# Reshaping a nanobody against a Williamsoniiplasma RNA-binding protein

The target is an RNA-binding protein from Williamsoniiplasma: MSITTNNLRKDLFSKTLIDRHDLIRIVKTKNNEILIDHQQNLSGRGAYIQKNKQAILSLKKTNGLSRSLKTKVDESIYNQLLELFNE

The starting nanobody, numbered sequentially along its chain, is: EVQLVESGGGLVQPGRSLTLSCAASGFDYLVPGEGWYRQAPGKQRELVAAIFFERIKYADSVKGRFTISRDNAKNSIYLQMNSLRPEDTALYYCARTVVLDNNPRQTYWGQGTQVTVSS

Predicted complex (target, then binder):
Amino acid sequence: MSITTNNLRKDLFSKTLIDRHDLIRIVKTKNNEILIDHQQNLSGRGAYIQKNKQAILSLKKTNGLSRSLKTKVDESIYNQLLELFNE
Amino acid sequence: EVQLVESGGGLVQPGRSLTLSCAASGFDYLVPGEGWYRQAPGKQRELVAAIFFERIKYADSVKGRFTISRDNAKNSIYLQMNSLRPEDTALYYCARTVVLDNNPRQTYWGQGTQVTVSS
Repeated sequence: MSITTNNLRKDLFSKTLIDRHDLIRIVKTKNNEILIDHQQNLSGRGAYIQKNKQAILSLKKTNGLSRSLKTKVDESIYNQLLELFNE
Repeated sequence: EVQLVESGGGLVQPGRSLTLSCAASGFDYLVPGEGWYRQAPGKQRELVAAIFFERIKYADSVKGRFTISRDNAKNSIYLQMNSLRPEDTALYYCARTVVLDNNPRQTYWGQGTQVTVSS
């Protein structure tokens, strides 16, 4: 198994390719739901962001998920992402 | 199938070092937290060291002697244990907390690896 090529995804914060296991996936499912894909196994258009609270805040400010997923994205998904960083 | 496998335990003399390893497999999930816990006979399981995203936490009894680290490429965490003392004798477990679909959190535990510090 090639770890370096099949696992690389563009991080929406840094704009660089990073191993997907170091990223959080957000997906637009076939049912038009916007979900955090914790297992990275749901079908649909995916977006990836590094596991960093400041990266999430930056993405929220620009609504970068809306552009990446090519759909309207309301604020609730960003709040869910920020909650992951609460102990 | 999700699995955590500890290794590196053993019998050592006081003042010596050991490195514990925990290899994870079957995890393709978001993992906010992972770490090491220990349980001595007749005592409750206690935190030794944990990583929560970018933050690291140690039990007071091990600060300065133990170091947790992560190698994401090997999907593994390690515990470097220096200056071991008899009171460090315990069964050491690694643990990993994941976030499942619909956002509940679940903690998975390894079977444990025994560390015995004795003359």

Every structure here, and every gain, loss or lack of change, is a computed estimate rather than a measurement.

## CDR2 and CDR3, around the target's tail and His38

What happens with Phe52→Glu + Asn103→Tyr? The binder's Phe52 rests against the target's tail, Phe85, Asn86 and Glu87, while its Asn103 hydrogen-bonds to target His38.

Result: The mutant scores below the starting design and has no reliable pose. A carboxylate beside target Glu87 may be repelled, though either swap could be responsible.

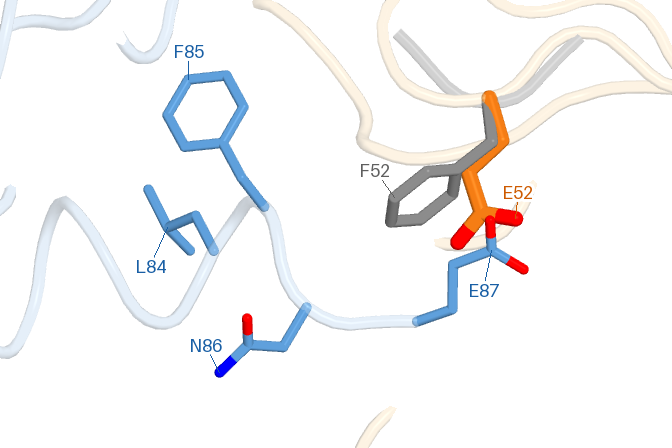
Phe52→Glu overlaid on the earlier pose near target Leu84 to Glu87, with the old side chain gray, the new orange and target residues blue. In every panel, a dashed line is a polar contact in that particular model; only those that persist from model to model count as bonds in the text.

The binder's Leu100 only grazes target His38. Does Leu100→Asp matter?

Result: The predicted effect is negative, and the binder's placement becomes uncertain. So faint a contact does not explain the loss.

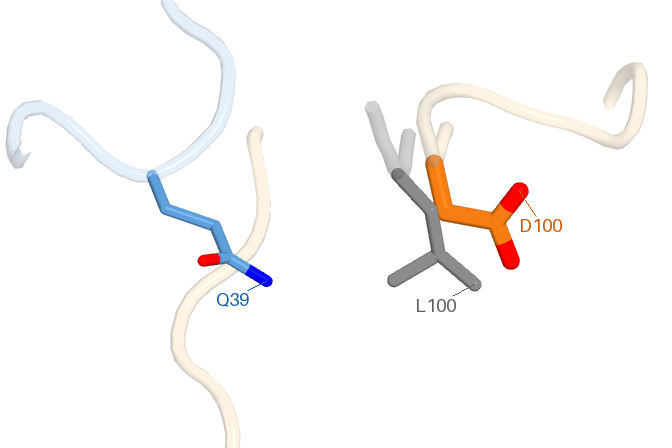
Leu100→Asp near target Gln39.

What about Arg55→Gln + Asp101→Pro? The binder's Arg55 forms a salt bridge with target Glu87, and its Asp101 brushes target His38 and Gln39.

Result: The mutant scores about level with the start, which remains the running best. Gln55 finds no lasting partner, and Pro101 skims target His38. Either the salt bridge contributes little here or the proline offsets its loss.

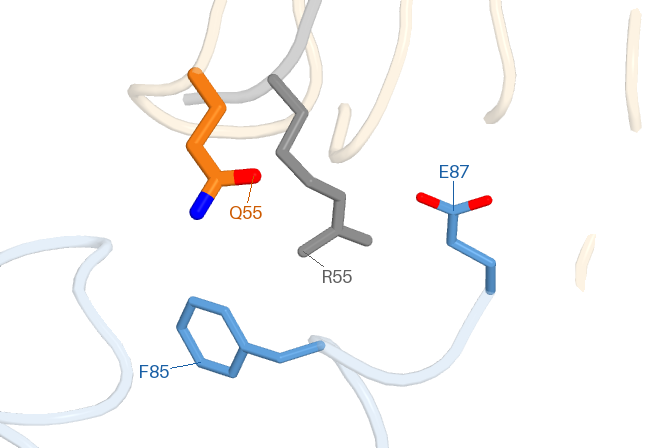
Arg55→Gln beside target Phe85 and Glu87.

Suppose the pair is Leu100→Gly + Asp101→Pro. Both old residues lightly touch target His38, and Asp101 also reaches target Gln39. What follows?

Result: The pair is predicted to strengthen binding and becomes the running best. Pro101 now packs against target His38, which Gly100 only brushes. Binder Phe27 meets target His21, although binder Leu30 and Asn103 lose their hydrogen bonds to His38. A flexible glycine next to a rigid proline may let the loop turn more comfortably against the target.

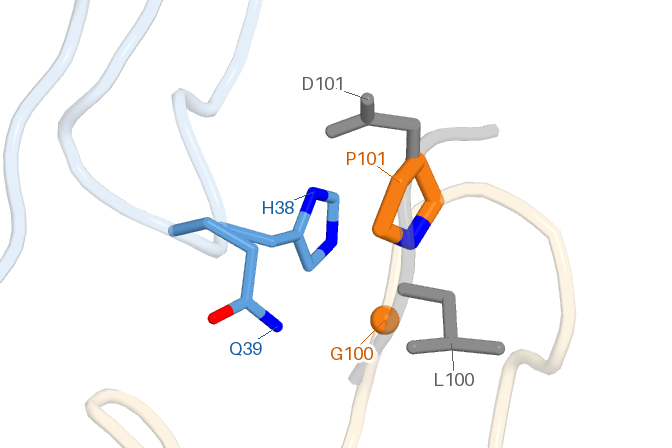
Leu100→Gly + Asp101→Pro beside target His38 and Gln39.

## CDR2, between the target's Lys51 and Phe85

How does Glu54→Ser + Arg105→Ala fare? The binder's Glu54 touches and hydrogen-bonds to target Asn52, and its Arg105 bonds to the backbone of target Leu84 and Asn86.

Result: It scores far below the running best, with no dependable pose. The shorter side chains probably cannot reach those partners, but their separate costs are unknown.

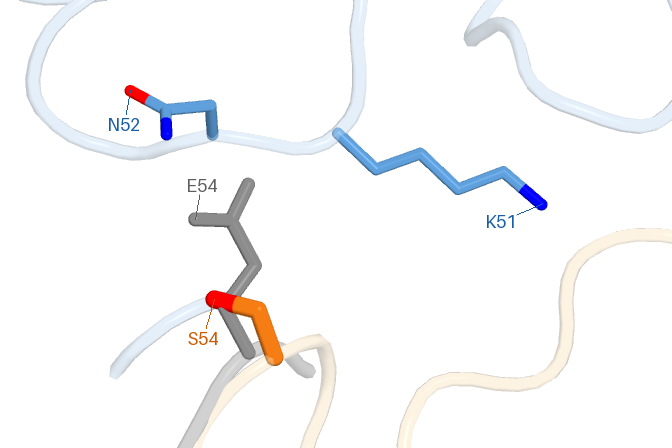
Glu54→Ser overlaid on the earlier pose, near target Lys51 and Asn52.

The ring of binder Phe53 lies against target Lys51, Leu84 and Phe85. What does Phe53→Thr do?

Result: The predicted effect is positive, and Thr53 is carried forward. It still packs against target Lys51 and Phe85 and adds a hydrogen bond to the Leu84 backbone. The pose shifts: binder Pro32 meets target Leu84, and binder Glu54 reaches target Phe85 and the Lys53 backbone, while binder Phe27 and Tyr29 leave target His21 and Arg20. A small polar side chain plausibly lets CDR2 settle closer to the end of the target's helix.

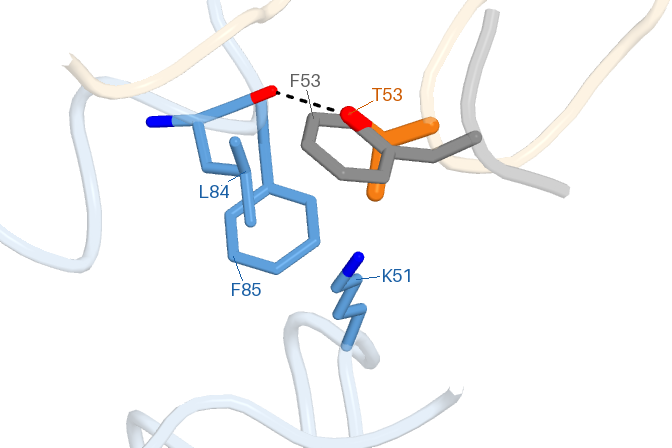
Phe53→Thr among target Lys51, Leu84 and Phe85.

Binder Thr53 now contacts target Lys51, Leu84 and Phe85, while binder Glu54 engages target Asn52, Lys53 and Phe85. What comes of Thr53→Met + Glu54→Trp?

Result: These swaps are predicted to weaken binding greatly, and no clear pose emerges. Added bulk and lost hydrogen bonds are both plausible causes.

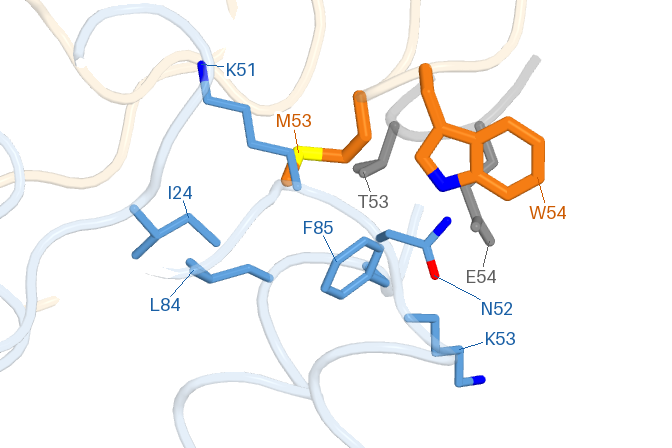
Thr53→Met + Glu54→Trp near target Lys51, Asn52, Lys53, Leu84 and Phe85.

Would Thr53→Leu + Glu54→Ile, replacing the same polar contacts with branched hydrocarbon, behave differently?

Result: This mutant scores below the running best. In a shifted pose, both new residues touch target Phe85, Leu53 also touches target Leu84, and binder Pro101 gains target Leu35. Binder Asn72 leaves target His21 and Asp22. Hydrophobic packing apparently does not make up for the lost hydrogen bonds.

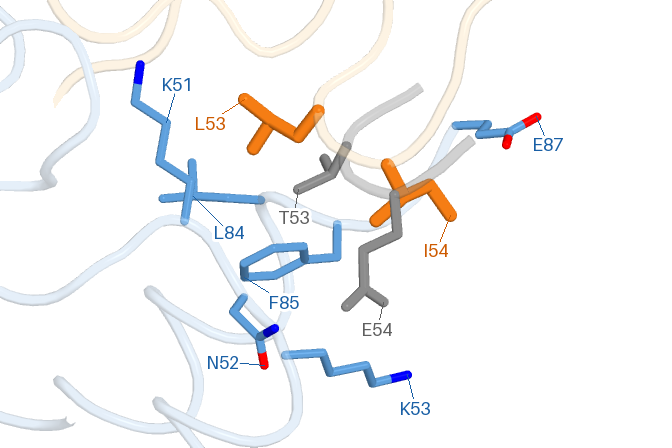
Thr53→Leu + Glu54→Ile near target Lys51 to Lys53, Leu84 and Phe85.

## CDR1 and CDR2, along the target's C-terminal helix and tail

What should we expect from Pro32→Trp + Phe52→Tyr + Arg105→Leu? Binder Pro32 sits on target Leu84, binder Phe52 on target Glu87, and binder Arg105 bonds to the target backbone at Asn86 and Glu87.

Result: The predicted effect is strongly negative, leaving the pose unresolved. Tryptophan may crowd the helix, and leucine cannot supply arginine's hydrogen bonds, but no swap can be singled out.

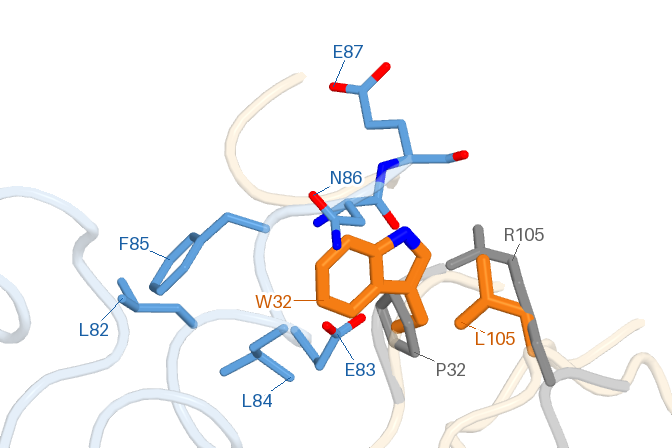
Pro32→Trp + Arg105→Leu overlaid on the earlier pose, along target Leu82 to Glu87.

And Pro32→Leu alone, at that contact with target Leu84?

Result: The mutant falls far below the running best and cannot be placed with confidence. Hydrophobicity seems insufficient here; proline's compact ring or its hold on the backbone probably matters.

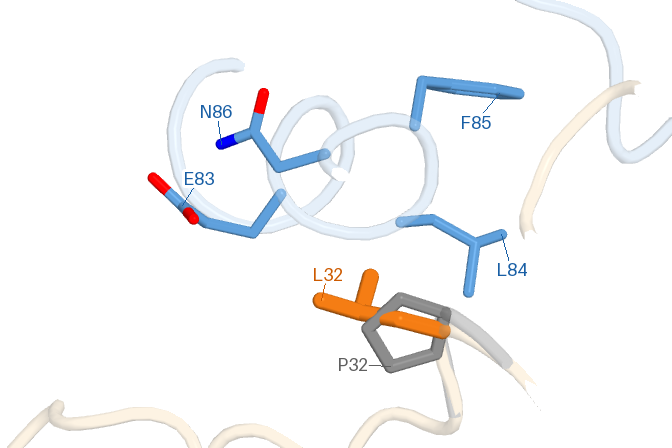
Pro32→Leu overlaid on the earlier pose, beside target Glu83 to Asn86.

The backbone of binder Tyr29 bonds to target His38, binder Leu30 lies on target Ile36 and Leu84, and binder Phe52 meets target Glu87. Where does Tyr29→Pro + Leu30→Ile + Phe52→Tyr lead?

Result: It scores above the running best, and all three swaps are kept. Pro29 packs against target Ile36, Ile30 against target Gln80, Glu83 and Leu84, and Tyr52 against target Glu87. Binder Phe27 gains target Leu42, and binder Val31 and Arg70 gain target His38, while binder Glu54 loses its hydrogen bonds to target Asn52 and Lys53. A better fit of CDR1 across strand and helix may explain the gain, which belongs to the three swaps together.

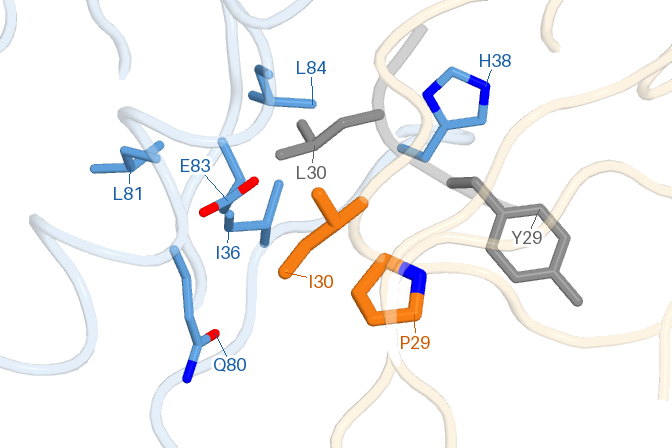
Tyr29→Pro + Leu30→Ile near target Ile36, His38, Gln80, Glu83 and Leu84.

With binder Tyr52 against target Glu87 and binder Glu54 against target Phe85, what does Tyr52→Phe + Glu54→Asp change?

Result: Binding is predicted to weaken sharply. Both positions keep their partners, but the pose moves: binder Pro29 trades target Ile36 for Gln39, and binder Phe27 and Ile30 lose target Leu42 and Gln80. Small changes in CDR2 may therefore unsettle CDR1.

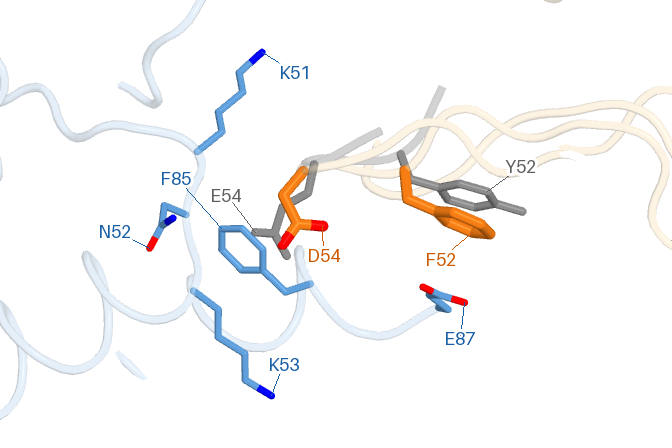
Tyr52→Phe + Glu54→Asp near target Lys51 to Lys53, Phe85 and Glu87.

What if Glu54→Asp comes alone, shortening the side chain on target Phe85 by one carbon?

Result: It too scores far below the running best, so this swap suffices for a large loss. Asp54 still touches Phe85, but binder Arg70 and Val99 lose target His38 and Glu83. Glutamate's reach may allow these distant contacts to coexist.

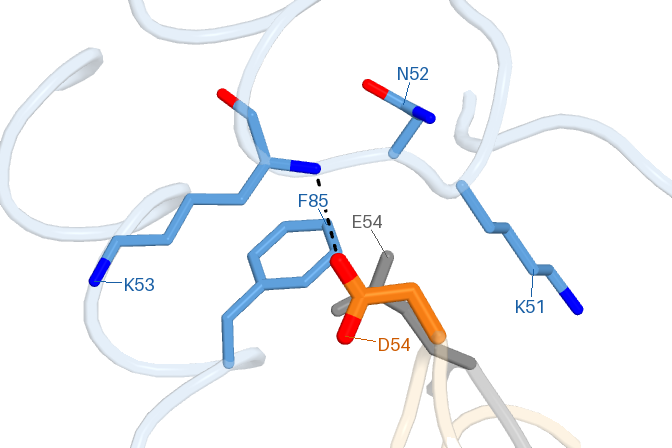
Glu54→Asp beside target Lys51 to Lys53 and Phe85.

How about Pro32→Glu + Tyr52→Lys + Arg105→His? The old residues contact, respectively, the target's Leu84, its Glu87, and its backbone at Asn86 and Glu87.

Result: A large negative effect is predicted, with no settled pose. A charge against target Leu84, a missing aromatic ring and histidine's shorter reach could each contribute.

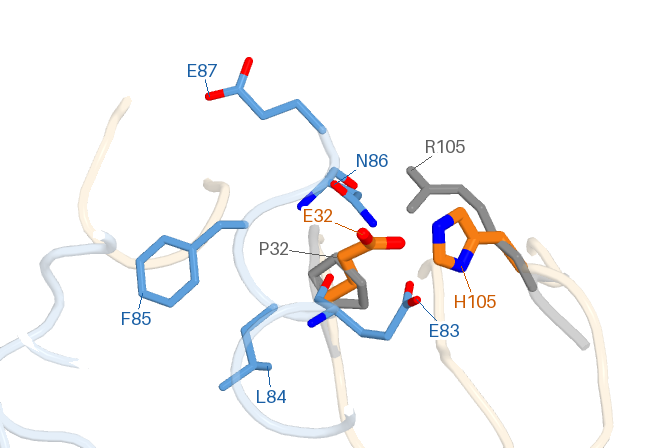
Pro32→Glu + Arg105→His overlaid on the earlier pose, along target Glu83 to Glu87.

Tyr52→Lys by itself replaces the ring lying on target Glu87 with a positively charged chain. Which does the site prefer?

Result: The lysine mutant scores far below the running best and lacks a trustworthy pose. The position seems to need a broad ring for packing more than a complementary charge.

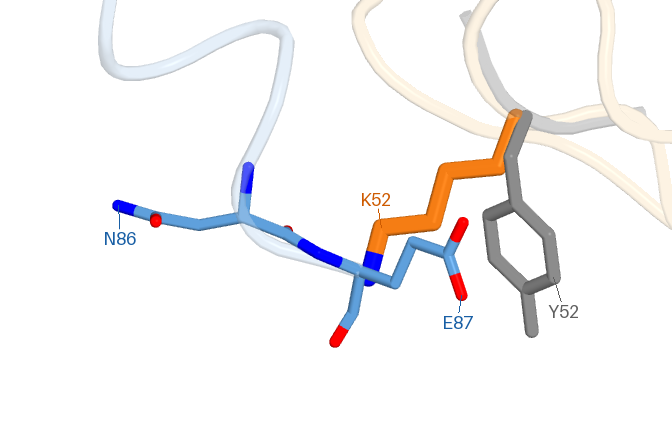
Tyr52→Lys overlaid on the earlier pose, beside target Asn86 and Glu87.

## CDR1, near the target's Ile36 and His38

Binder Asp28 makes only glancing contact with target His38. What does Asp28→Leu bring?

Result: The predicted effect is strongly negative. Leu28 remains peripheral. The backbone of binder Ile30 gains a bond to target His38, but binder Phe27, Pro29 and Val31 lose target Leu42, Ile36 and His38. Aspartate may help shape the loop that presents those neighbors.

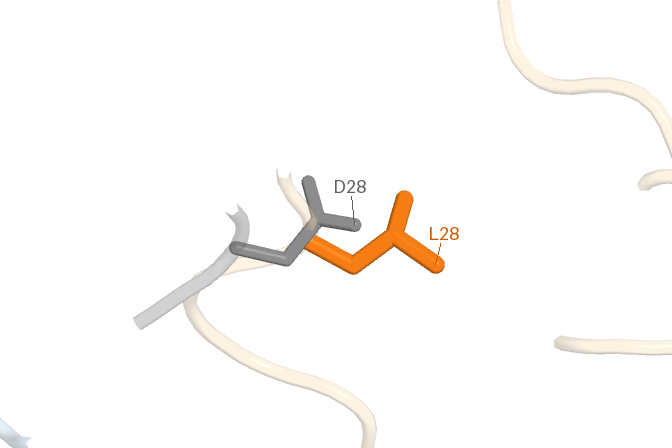
Asp28→Leu, with no target residue near enough to be drawn.

Binder Glu34 likewise just skims target His38, while binder Tyr52 rests on target Glu87. How does Glu34→Met + Tyr52→Phe turn out?

Result: The pair is predicted to weaken binding substantially, and its pose is uncertain. Earlier running bests carry Phe52, which casts suspicion on Met34, but the contacts offer no clear explanation.

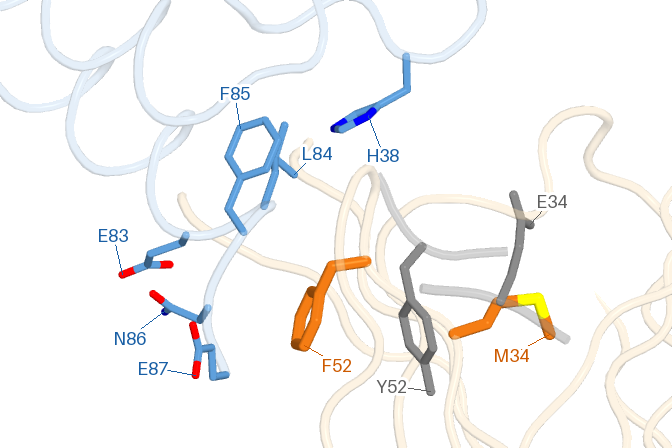
Glu34→Met + Tyr52→Phe near target His38 and Glu83 to Glu87.

What of Val31→Ile + Tyr52→Thr + Glu54→Asp, whose old residues pack against target His38, Glu87 and Phe85, respectively?

Result: The mutant lands far below the running best, without a convincing pose. Asp54 is already costly alone, so little can be inferred about the other swaps.

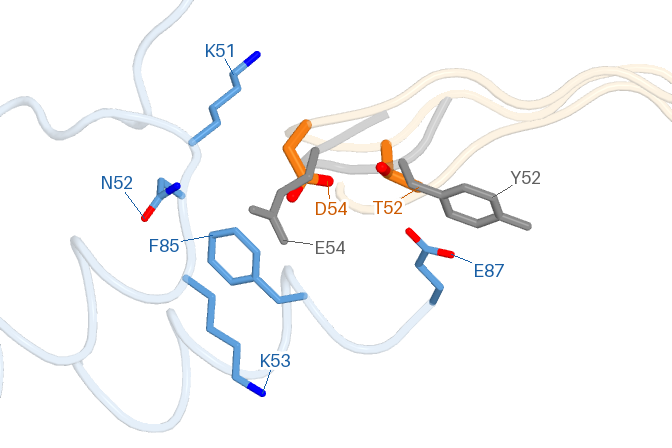
Tyr52→Thr + Glu54→Asp overlaid on the earlier pose, near target Lys51 to Lys53, Phe85 and Glu87.

Binder Pro29 sits against target Ile36. What happens with Pro29→Asn?

Result: Predicted binding weakens greatly. Asn29 merely brushes target His38, and the pose shifts. Binder Glu54 regains its bond to the target's Lys53 backbone, but binder Phe27 and Ile30 lose target Leu42 and Glu83, and binder Arg70 loses its bond to His38. Proline probably supplies both a nonpolar surface and a useful restraint on the loop.

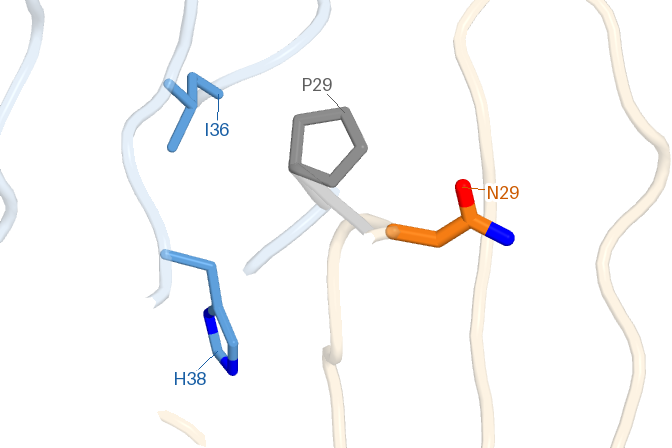
Pro29→Asn beside target Ile36 and His38.

## The whole interface

The best design overall carries Tyr29→Pro + Leu30→Ile + Phe52→Tyr + Phe53→Thr + Leu100→Gly + Asp101→Pro. It scores far above the start and has a confidently predicted interface.

Its sequence is: EVQLVESGGGLVQPGRSLTLSCAASGFDPIVPGEGWYRQAPGKQRELVAAIYTERIKYADSVKGRFTISRDNAKNSIYLQMNSLRPEDTALYYCARTVVGPNNPRQTYWGQGTQVTVSS

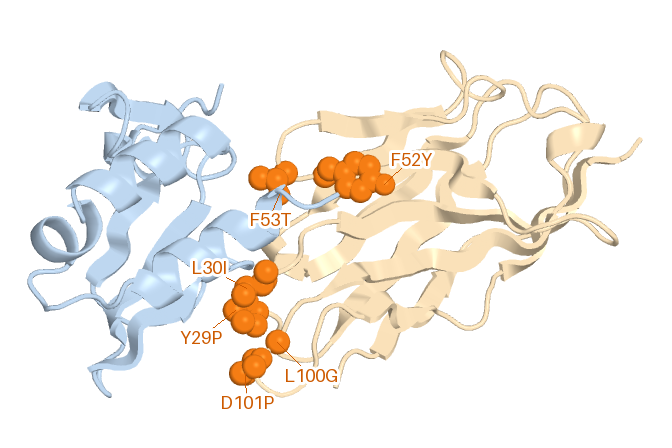
The final complex, with the target pale blue, the binder pale orange and side chains that differ from the start as orange spheres.

What does this target want from a binder? In CDR1, the predictions favor compact nonpolar side chains: Pro29 on target Ile36, Ile30 along target Gln80, Glu83 and Leu84, Val31 on target His38, and Pro32 on target Leu84. Binder Phe27, Arg70 and Val99 extend this surface to target Leu42, His38 and Glu83.

In CDR2, they favor an aromatic ring at 52 against target Glu87, a small hydrogen-bonding threonine at 53 by the target's Leu84 backbone, and glutamate's full length at 54 against target Phe85. Binder Arg55 and Arg105 make polar contacts with the target's tail, though neither is tested alone. In CDR3, Gly100 and Pro101 are favored as a pair.

The predictions argue against lysine at binder position 52, large hydrophobic pairs at 53 and 54, aspartate at 54 or 100, and the replacements tried for either CDR1 proline. They also advise keeping binder Asp28, since even a residue that hardly touches the target may support the loop that does.